A methionine on a helix is the landmark of this site on the target, a bacterial IclR-ED domain-containing protein. A polar loop leads into that helix, and several glutamates lie nearby. The binder was a nanobody (VHH), numbered here sequentially along the chain rather than by an antibody scheme.

Target sequence: MRHIGNHLPAHCTAVGKVLLSQYSDEDIRQLYGEMPLEKMTVDSISTLPMLLAELREVRQQGYAIEQREANERAACIALPIFSSAGKMVAAFSVTVLAWEWESLAINDVLAVMKECRVLVQ

Starting nanobody: QLQLVESGGGLVQAGGSLRLSCTASGSTSRMGWFRQGPGKEREFVAVINTNFGRTYYVDSVKGRFTISRDNAKNTLYLQMNSLKSEDTAVYYCAAERGSPSDGFDYWGKGTRVTVSS

The predicted pose of the binder on its target:
């Protein structure tokens, strides 16, 4: 699970972070080993400890954000999608221009995303 | 080539506060603080991106430590409040330059923080 879509590093995308958040810290350490994390931009998460801290936040809050890590002009918010048995089976995201992030009403966006998730589960 | 100079370490009583500073001799894309306590491996403490200022913290310091940066002075700060004996360590400033292939390749010599009871 180190790459998603067109070989985007999972740790650099909001959907990738959501998917990675289902694994334990030890599983993440085994997946990445001691090698430096691949960077797409200067803002990409670059160390395993930084990634582990980020994934803890994702688990606690239930969504992931990613600002400029895969593309310097983009920021994303992602949520998990669950099966009827409660297993995470996918993730989906909304992308905005990075420069619009500061004015984004994130809680309103999350509320709409959660409504959309109910419709597709 | 890039030089990082830390300052602000010292002896402080538990519950007290201390502010560390680190001045960089050139531009960086990201800066951070790492620490190494007695008999322990070096650990991540806090990181801040130069652009947009996003921050990352290790769990044990979240809510007590604040990382910040003065871009005009090329200076990184760590405000450490509610200090505990387990915060005793040598604190290192570290930086990434600006290439996506770069990691934390630049390190200061460290500044010692001792927290006494």

All structures and binding outcomes described here were computed predictions, not measurements.

In the starting model, binder Arg30, Phe44, Val47 and Tyr56 surrounded target Met50. Binder Ser29, Glu96, Pro100 and Phe104 lay along the target loop from Lys39 to Thr47, while binder Arg54, Asp59 and Lys62 formed salt bridges to the helix. Each variant was built on the best design so far, the parent sequence.

The variant with aspartate in place of Ser101 came out about even with the starting design in predicted affinity. Neither side chain held a steady contact with the target, so the added charge apparently had little to act on. Binder Pro100 picked up packing against target Val42, but the substitution was not kept.

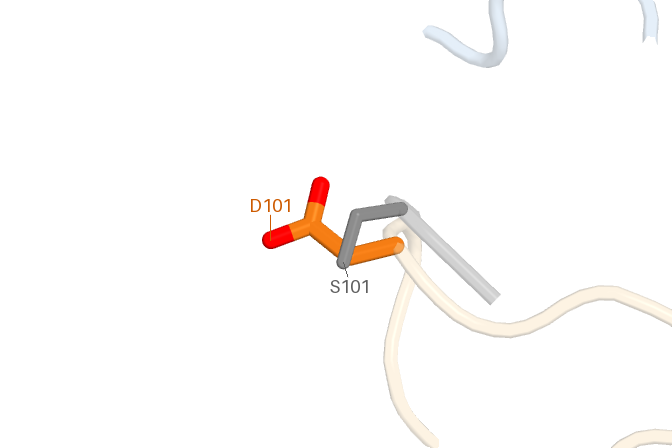
Aspartate (orange) in place of Ser101 (gray), with no target residue, blue in other close-ups, near enough to draw. Throughout, dashed lines are the polar contacts of just the one model drawn; the text counts only contacts that most of the models share.

Once lysine in place of Arg54 and asparagine in place of Gly98 were in the sequence, predicted affinity was higher, and this became the parent sequence. The arginine had paired with target Glu54 and Glu69 but also sat near the positive target Lys17. Lysine kept only the Glu54 bridge and avoided that like charge, while binder Tyr56 gained packing on target Glu54. Binder position 98 only grazed target Val42 either way. Relief of repulsion is plausible, although the substitutions were not separated.

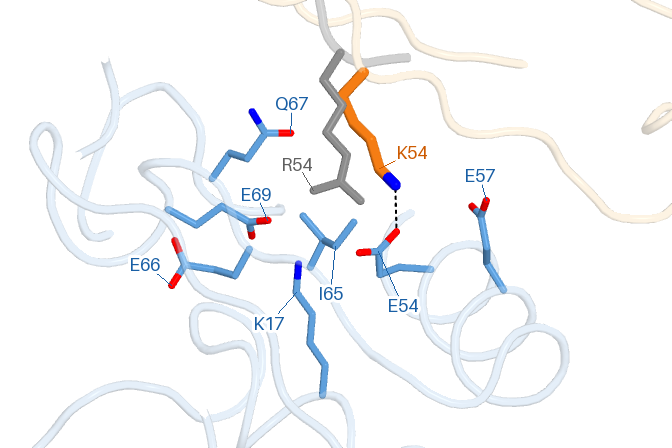
Lysine in place of Arg54, with target residues including Lys17, Glu54, Glu57 and Glu69.

When phenylalanine in place of Asn51 and leucine in place of Lys54 were applied, modelled binding went down sharply. The salt bridge to target Glu54 was gone and the nanobody docked differently, with the phenylalanine against target Gln22, Tyr23, Ser24 and Arg59 and the leucine against target Phe82. Two hydrophobic side chains probably suited the polar edge of the original site poorly.

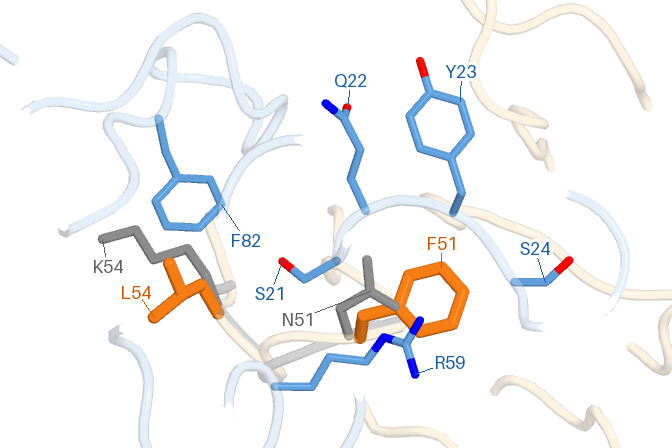
Phenylalanine in place of Asn51 and leucine in place of Lys54, with the old binder laid onto the new pose near target Tyr23, Arg59 and Phe82.

With lysine in place of Phe52, the binder was predicted to grip the target better, and the substitution was carried forward. The ring had rested against target Asp43 and Gln67, both polar. Lysine instead made a salt bridge to target Glu102, despite coming near target Arg68. A flexible, charged side chain seemed the better match for these surroundings.

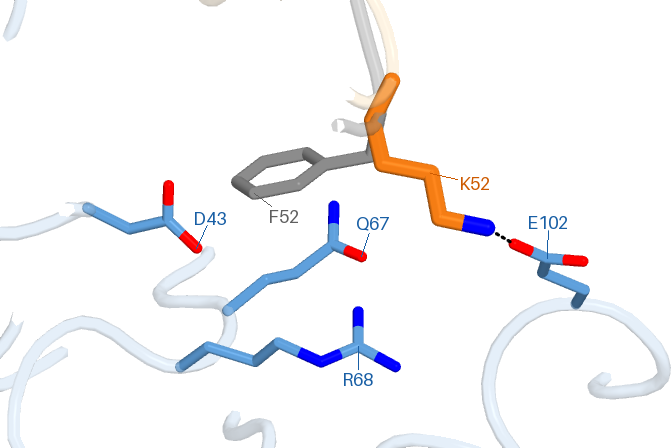
Lysine in place of Phe52, with target Asp43, Gln67, Arg68 and Glu102.

The variant with methionine in place of Ser29 and histidine in place of Lys54 came out far behind the parent sequence in computed affinity. No reliable docking emerged, so its contacts could not be read. The serine had sat against target Val42 and the lysine had paired with target Glu54. A mostly neutral histidine would replace that charge poorly, but either substitution could have been responsible.

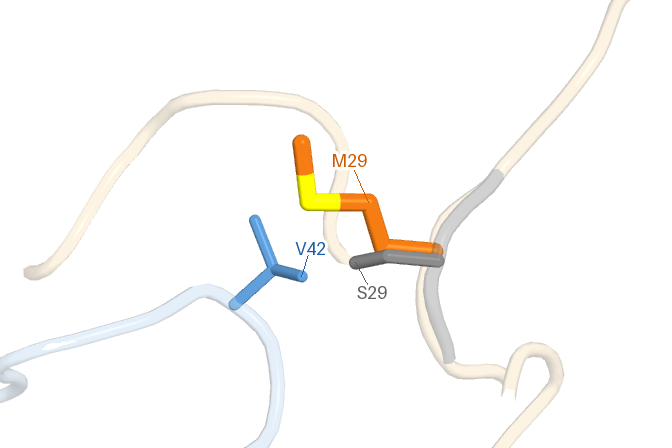
Methionine in place of Ser29 beside target Val42, with the variant laid onto the earlier design's pose.

Once the binder carried asparagine in place of Arg30 and aspartate in place of Ser101, its expected affinity was higher, and both entered the parent sequence. The arginine had hydrogen bonded to target Asp43, Ser44 and Ser46 and touched Met50, but lay close to the positive target Lys39. Asparagine kept just the backbone bond to target Ser44.

Around it, binder Ser29 gained a hydrogen bond to the target Val42 backbone, and binder Asn49 and Asn51 engaged target Asp43. Links from binder Lys62 to target Glu57 and from binder Asp102 to target Lys39 were lost. Binder Asp101 still had no steady contact and had made little difference alone, so the likelier explanation is that a smaller, neutral residue 30 let its neighbours settle onto the target loop.

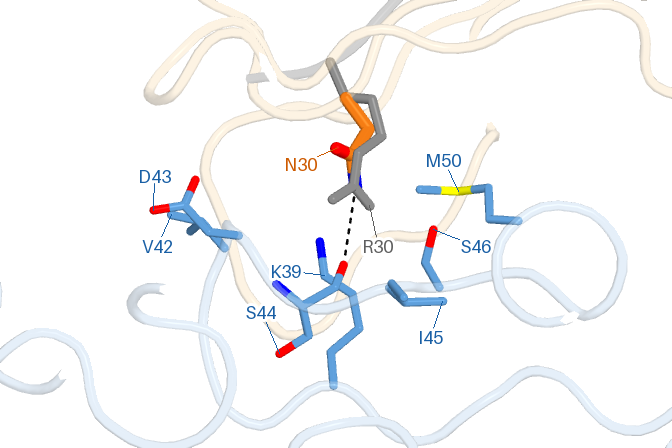
Asparagine in place of Arg30, with target residues including Lys39, Asp43, Ser44, Ser46 and Met50.

When arginine was put in place of Asn49, predicted binding fell steeply. The asparagine had hydrogen bonded to target Asp43. Arginine bonded to that residue's backbone, touched target Met50 and bridged to target Glu54 and Glu69, yet binder Ser29 and Asn30 lost their hold on target Val42 and Ser44. The new salt bridges apparently could not pay for disturbing the fit along the loop.

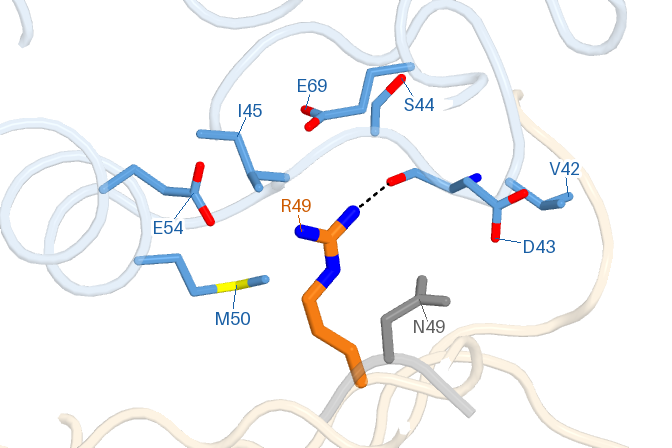
Arginine in place of Asn49, with target residues including Asp43, Met50, Glu54 and Glu69.

With glycine in place of Ser29 and asparagine in place of Phe104, the modelled grip was far worse. The serine had held target Val42, and the phenylalanine had covered target Thr47 and Met50, whereas neither replacement made a lasting contact. Binder Phe44 also came off target Met50. Both loop and helix lost partners, so the cost could not be assigned to one substitution.

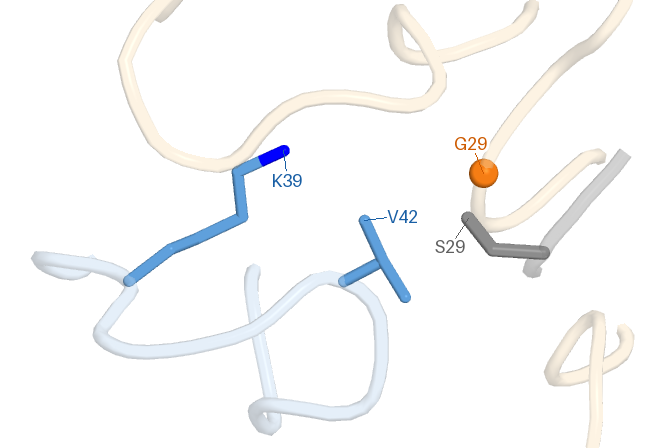
Glycine in place of Ser29, with target Lys39 and Val42.

The predicted affinity of the variant with isoleucine in place of Asn49 came out far behind that of the parent sequence. Isoleucine's side chain could not hydrogen bond to target Asp43 and only brushed it and Met50. As with arginine here, binder Ser29 and Asn30 lost their original loop contacts, though Asn30 found the target Val42 backbone. This suggested that the small, polar Asn49 helped position its neighbours.

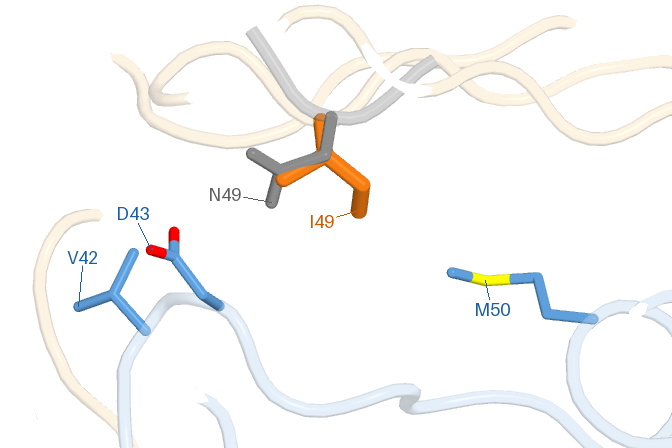
Isoleucine in place of Asn49, with target Val42, Asp43 and Met50.

Once glutamine stood in place of Asn98, computed affinity was essentially unchanged. Both amides merely skimmed target Val42, so an extra methylene seemed to offer nothing. The parent sequence kept its asparagine.

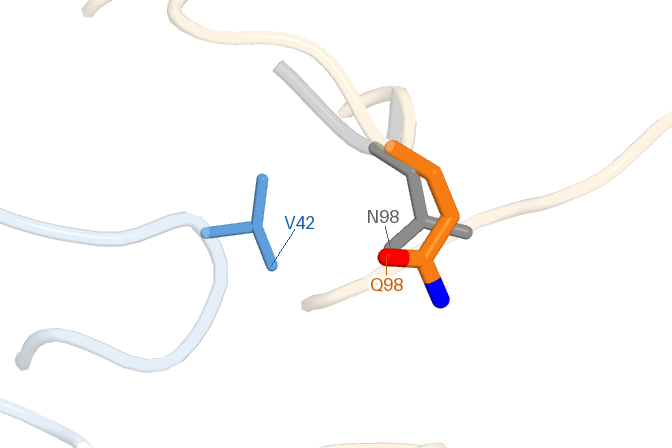
Glutamine in place of Asn98, beside target Val42.

When methionine in place of Ser29 and tryptophan in place of Tyr56 were introduced, predicted binding went down. Tryptophan preserved the tyrosine's packing on target Ile45, Met50 and Glu54, adding contact with Ala53 and a hydrogen bond to Glu54. Methionine still touched target Val42 but lacked the serine's bond to its backbone. That loss may have outweighed the gains, or the larger ring may have carried its own cost.

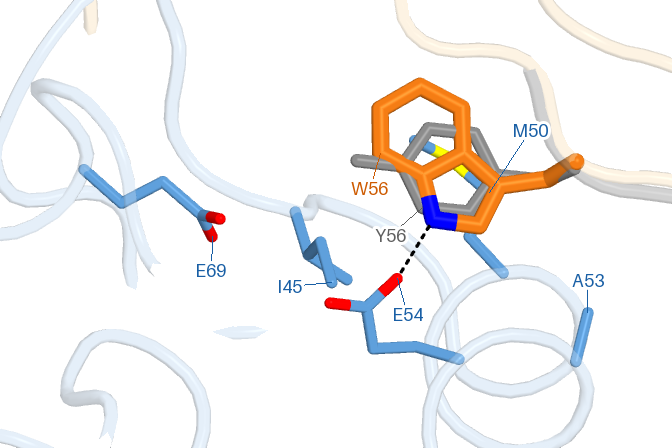
Tryptophan in place of Tyr56, with target Ile45, Met50, Ala53, Glu54 and Glu69.

With tyrosine in place of both Asn30 and Lys52, the binder was expected to hold the target less well. Binder Tyr30 traded the backbone bond at target Ser44 for one at Asp43 and leaned on target Asp43 and Met50. Binder Tyr52 kept the backbone bond to target Gln67 that lysine made in the current parent, but not its salt bridge to target Glu69. The added aromatic packing apparently did not make up for these polar contacts.

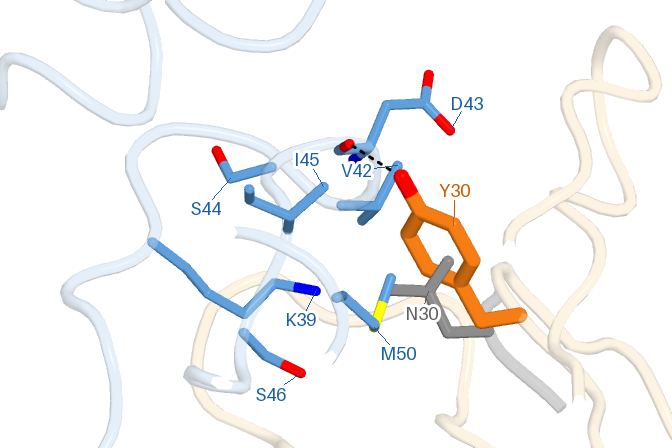
Tyrosine in place of Asn30, with target residues including Asp43, Ser44 and Met50.

The variant with glutamine in place of Glu96 and glycine in place of Asn98 trailed the parent sequence by a wide margin in predicted affinity. Glutamine retained the hydrogen bond to target Ser46 but lost the salt bridge to target Lys39. Binder Ser29 and Asn30 lost their bonds to the loop backbone, and binder Phe44 left target Met50. Since binder position 98 stayed marginal, the missing charge was the likelier cause, though it was not tested alone.

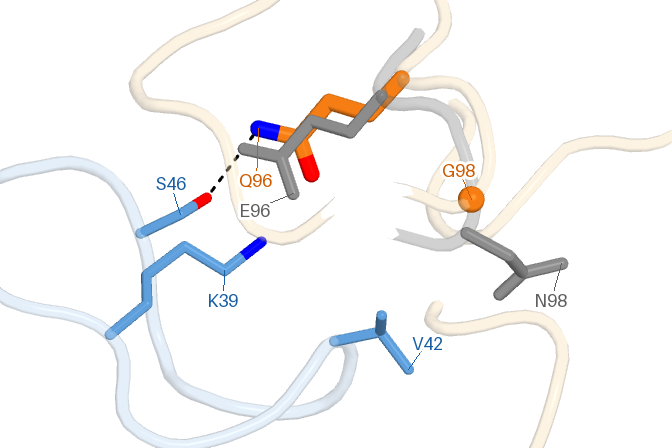
Glutamine in place of Glu96 and glycine in place of Asn98, with target Lys39, Val42 and Ser46.

Once methionine in place of Tyr56 and aspartate in place of Asn98 were present, modelled affinity was much lower. Methionine reached target Ile45 and Met50 but, unlike tyrosine, not Glu54, and binder Phe44 again lost target Met50. The aspartate hardly met target Val42. A flexible chain may have supported this cluster less well than a ring, although the added negative charge could also have mattered.

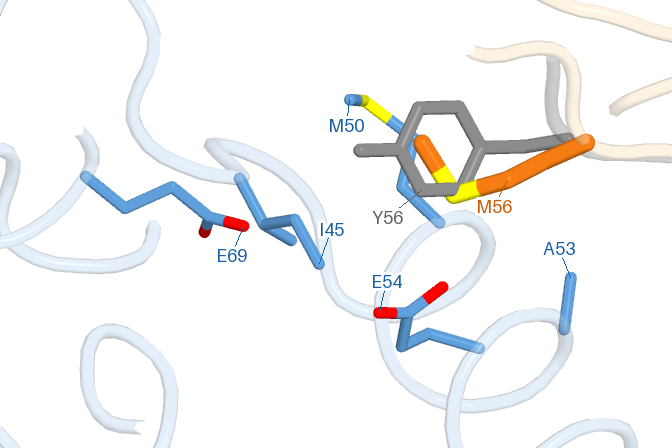
Methionine in place of Tyr56, with target Ile45, Met50, Ala53, Glu54 and Glu69.

When asparagine in place of Lys52 and valine in place of Tyr56 were applied, computed binding dropped sharply. The nanobody could not be placed with confidence, leaving no new contacts to interpret. Shortening both side chains presumably gave up the salt bridge to target Glu69 and much of the packing on target Ile45, Met50 and Glu54.

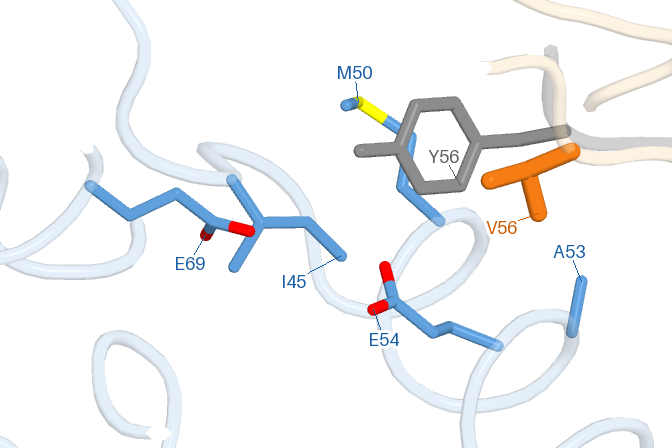
Valine in place of Tyr56, with target Ile45, Met50, Ala53, Glu54 and Glu69.

With tyrosine in place of Val47 and tryptophan in place of Asp102, the predicted grip was much weaker. Again, no trustworthy arrangement of the complex emerged. The valine had sat directly against target Met50, while the aspartate had only slight contact with target Lys39. Crowding by the large rings is possible, but there were no contacts to confirm it.

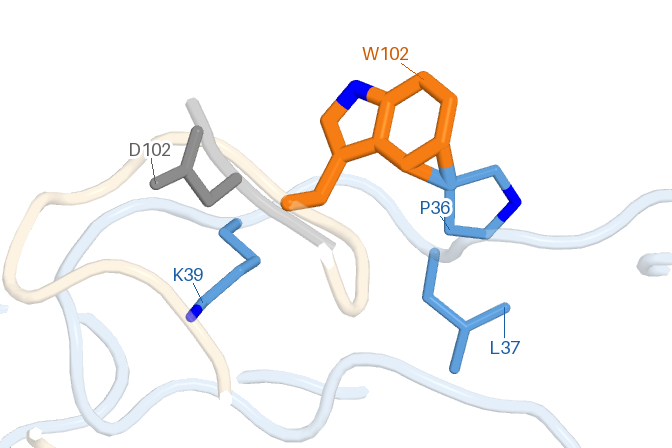
Tryptophan in place of Asp102, with target Pro36, Leu37 and Lys39.

Set against the parent sequence, the variant with isoleucine in place of Lys54 came out behind in expected affinity. The lysine had bridged target Glu54 and Glu57, whereas isoleucine only grazed target Gln67. Binder Lys62 regained its bridge to target Glu57, evidently without compensating. This single substitution supported the idea that the acidic side of the helix favored a positive partner here.

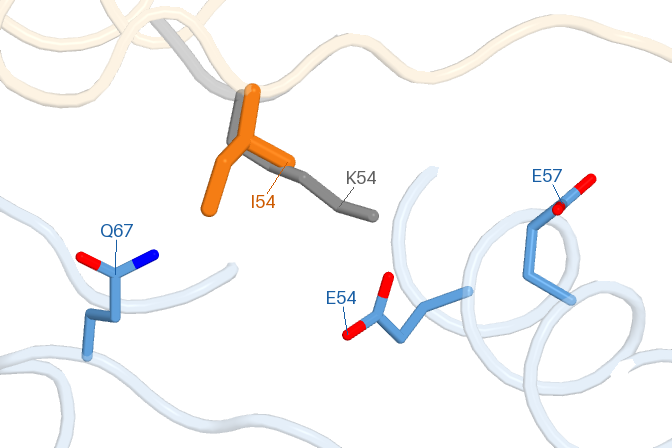
Isoleucine in place of Lys54, with target Glu54, Glu57 and Gln67.

Once arginine was in place of Tyr56, predicted affinity was far lower. Arginine kept the packing on target Ile45, Met50 and Glu54 and added salt bridges to Glu54 and Glu69, but it approached target Lys17. Binder Lys54 lost its own bridge to target Glu54, and binder Phe44 slipped off target Met50. The new charge seemed to compete with an existing pair while unsettling the hydrophobic cluster.

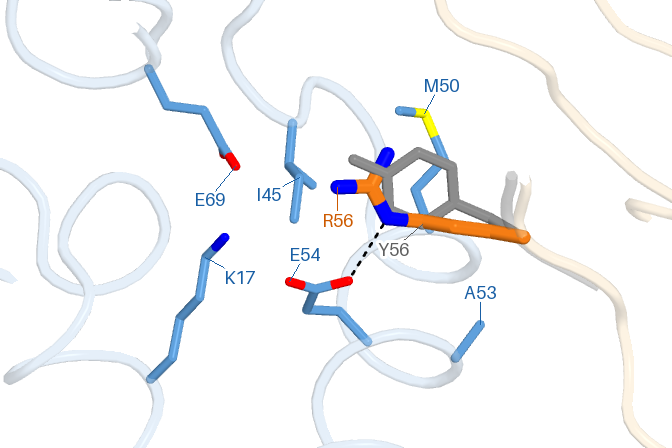
Arginine in place of Tyr56, with target residues including Lys17, Met50, Glu54 and Glu69.

The best design overall carried asparagine in place of Arg30, lysine in place of both Phe52 and Arg54, asparagine in place of Gly98 and aspartate in place of Ser101. Its predicted binding was far better than that of the starting nanobody, and its interface was modelled with confidence.

Final sequence: QLQLVESGGGLVQAGGSLRLSCTASGSTSNMGWFRQGPGKEREFVAVINTNKGKTYYVDSVKGRFTISRDNAKNTLYLQMNSLKSEDTAVYYCAAERNSPDDGFDYWGKGTRVTVSS

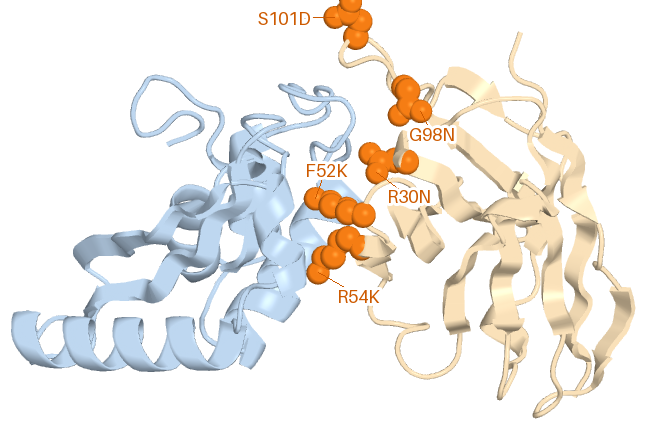
The whole final complex, with the target pale blue, the binder pale orange and the side chains that differ from the start as orange spheres.

Taken together, the predictions favored a hydrophobic collar around target Met50, made of binder Phe44, Val47, Tyr56 and Phe104. Tyrosine fared best at position 56, and every variant in which Phe44 was seen to leave the methionine did far worse. Along the target loop, they favored small polar side chains: binder Ser29 and Asn30 for the backbone of target Val42 and Ser44, and binder Asn49 and Asn51 for target Asp43.

Around the rim, the preferred charges paired binder Glu96 with target Lys39, binder Lys52 with target Glu69, binder Lys54 with target Glu54 and Glu57, and the unvaried binder Asp59 with target Arg56. Binder positions 98 and 101 tolerated the single substitutions tried. The predictions argued against bulky residues facing the loop, hydrophobic replacements for the lysines, and arginines that reached toward target Lys17 or Lys39. Extra contacts at one position were a poor trade when they cost the neighbouring residues theirs.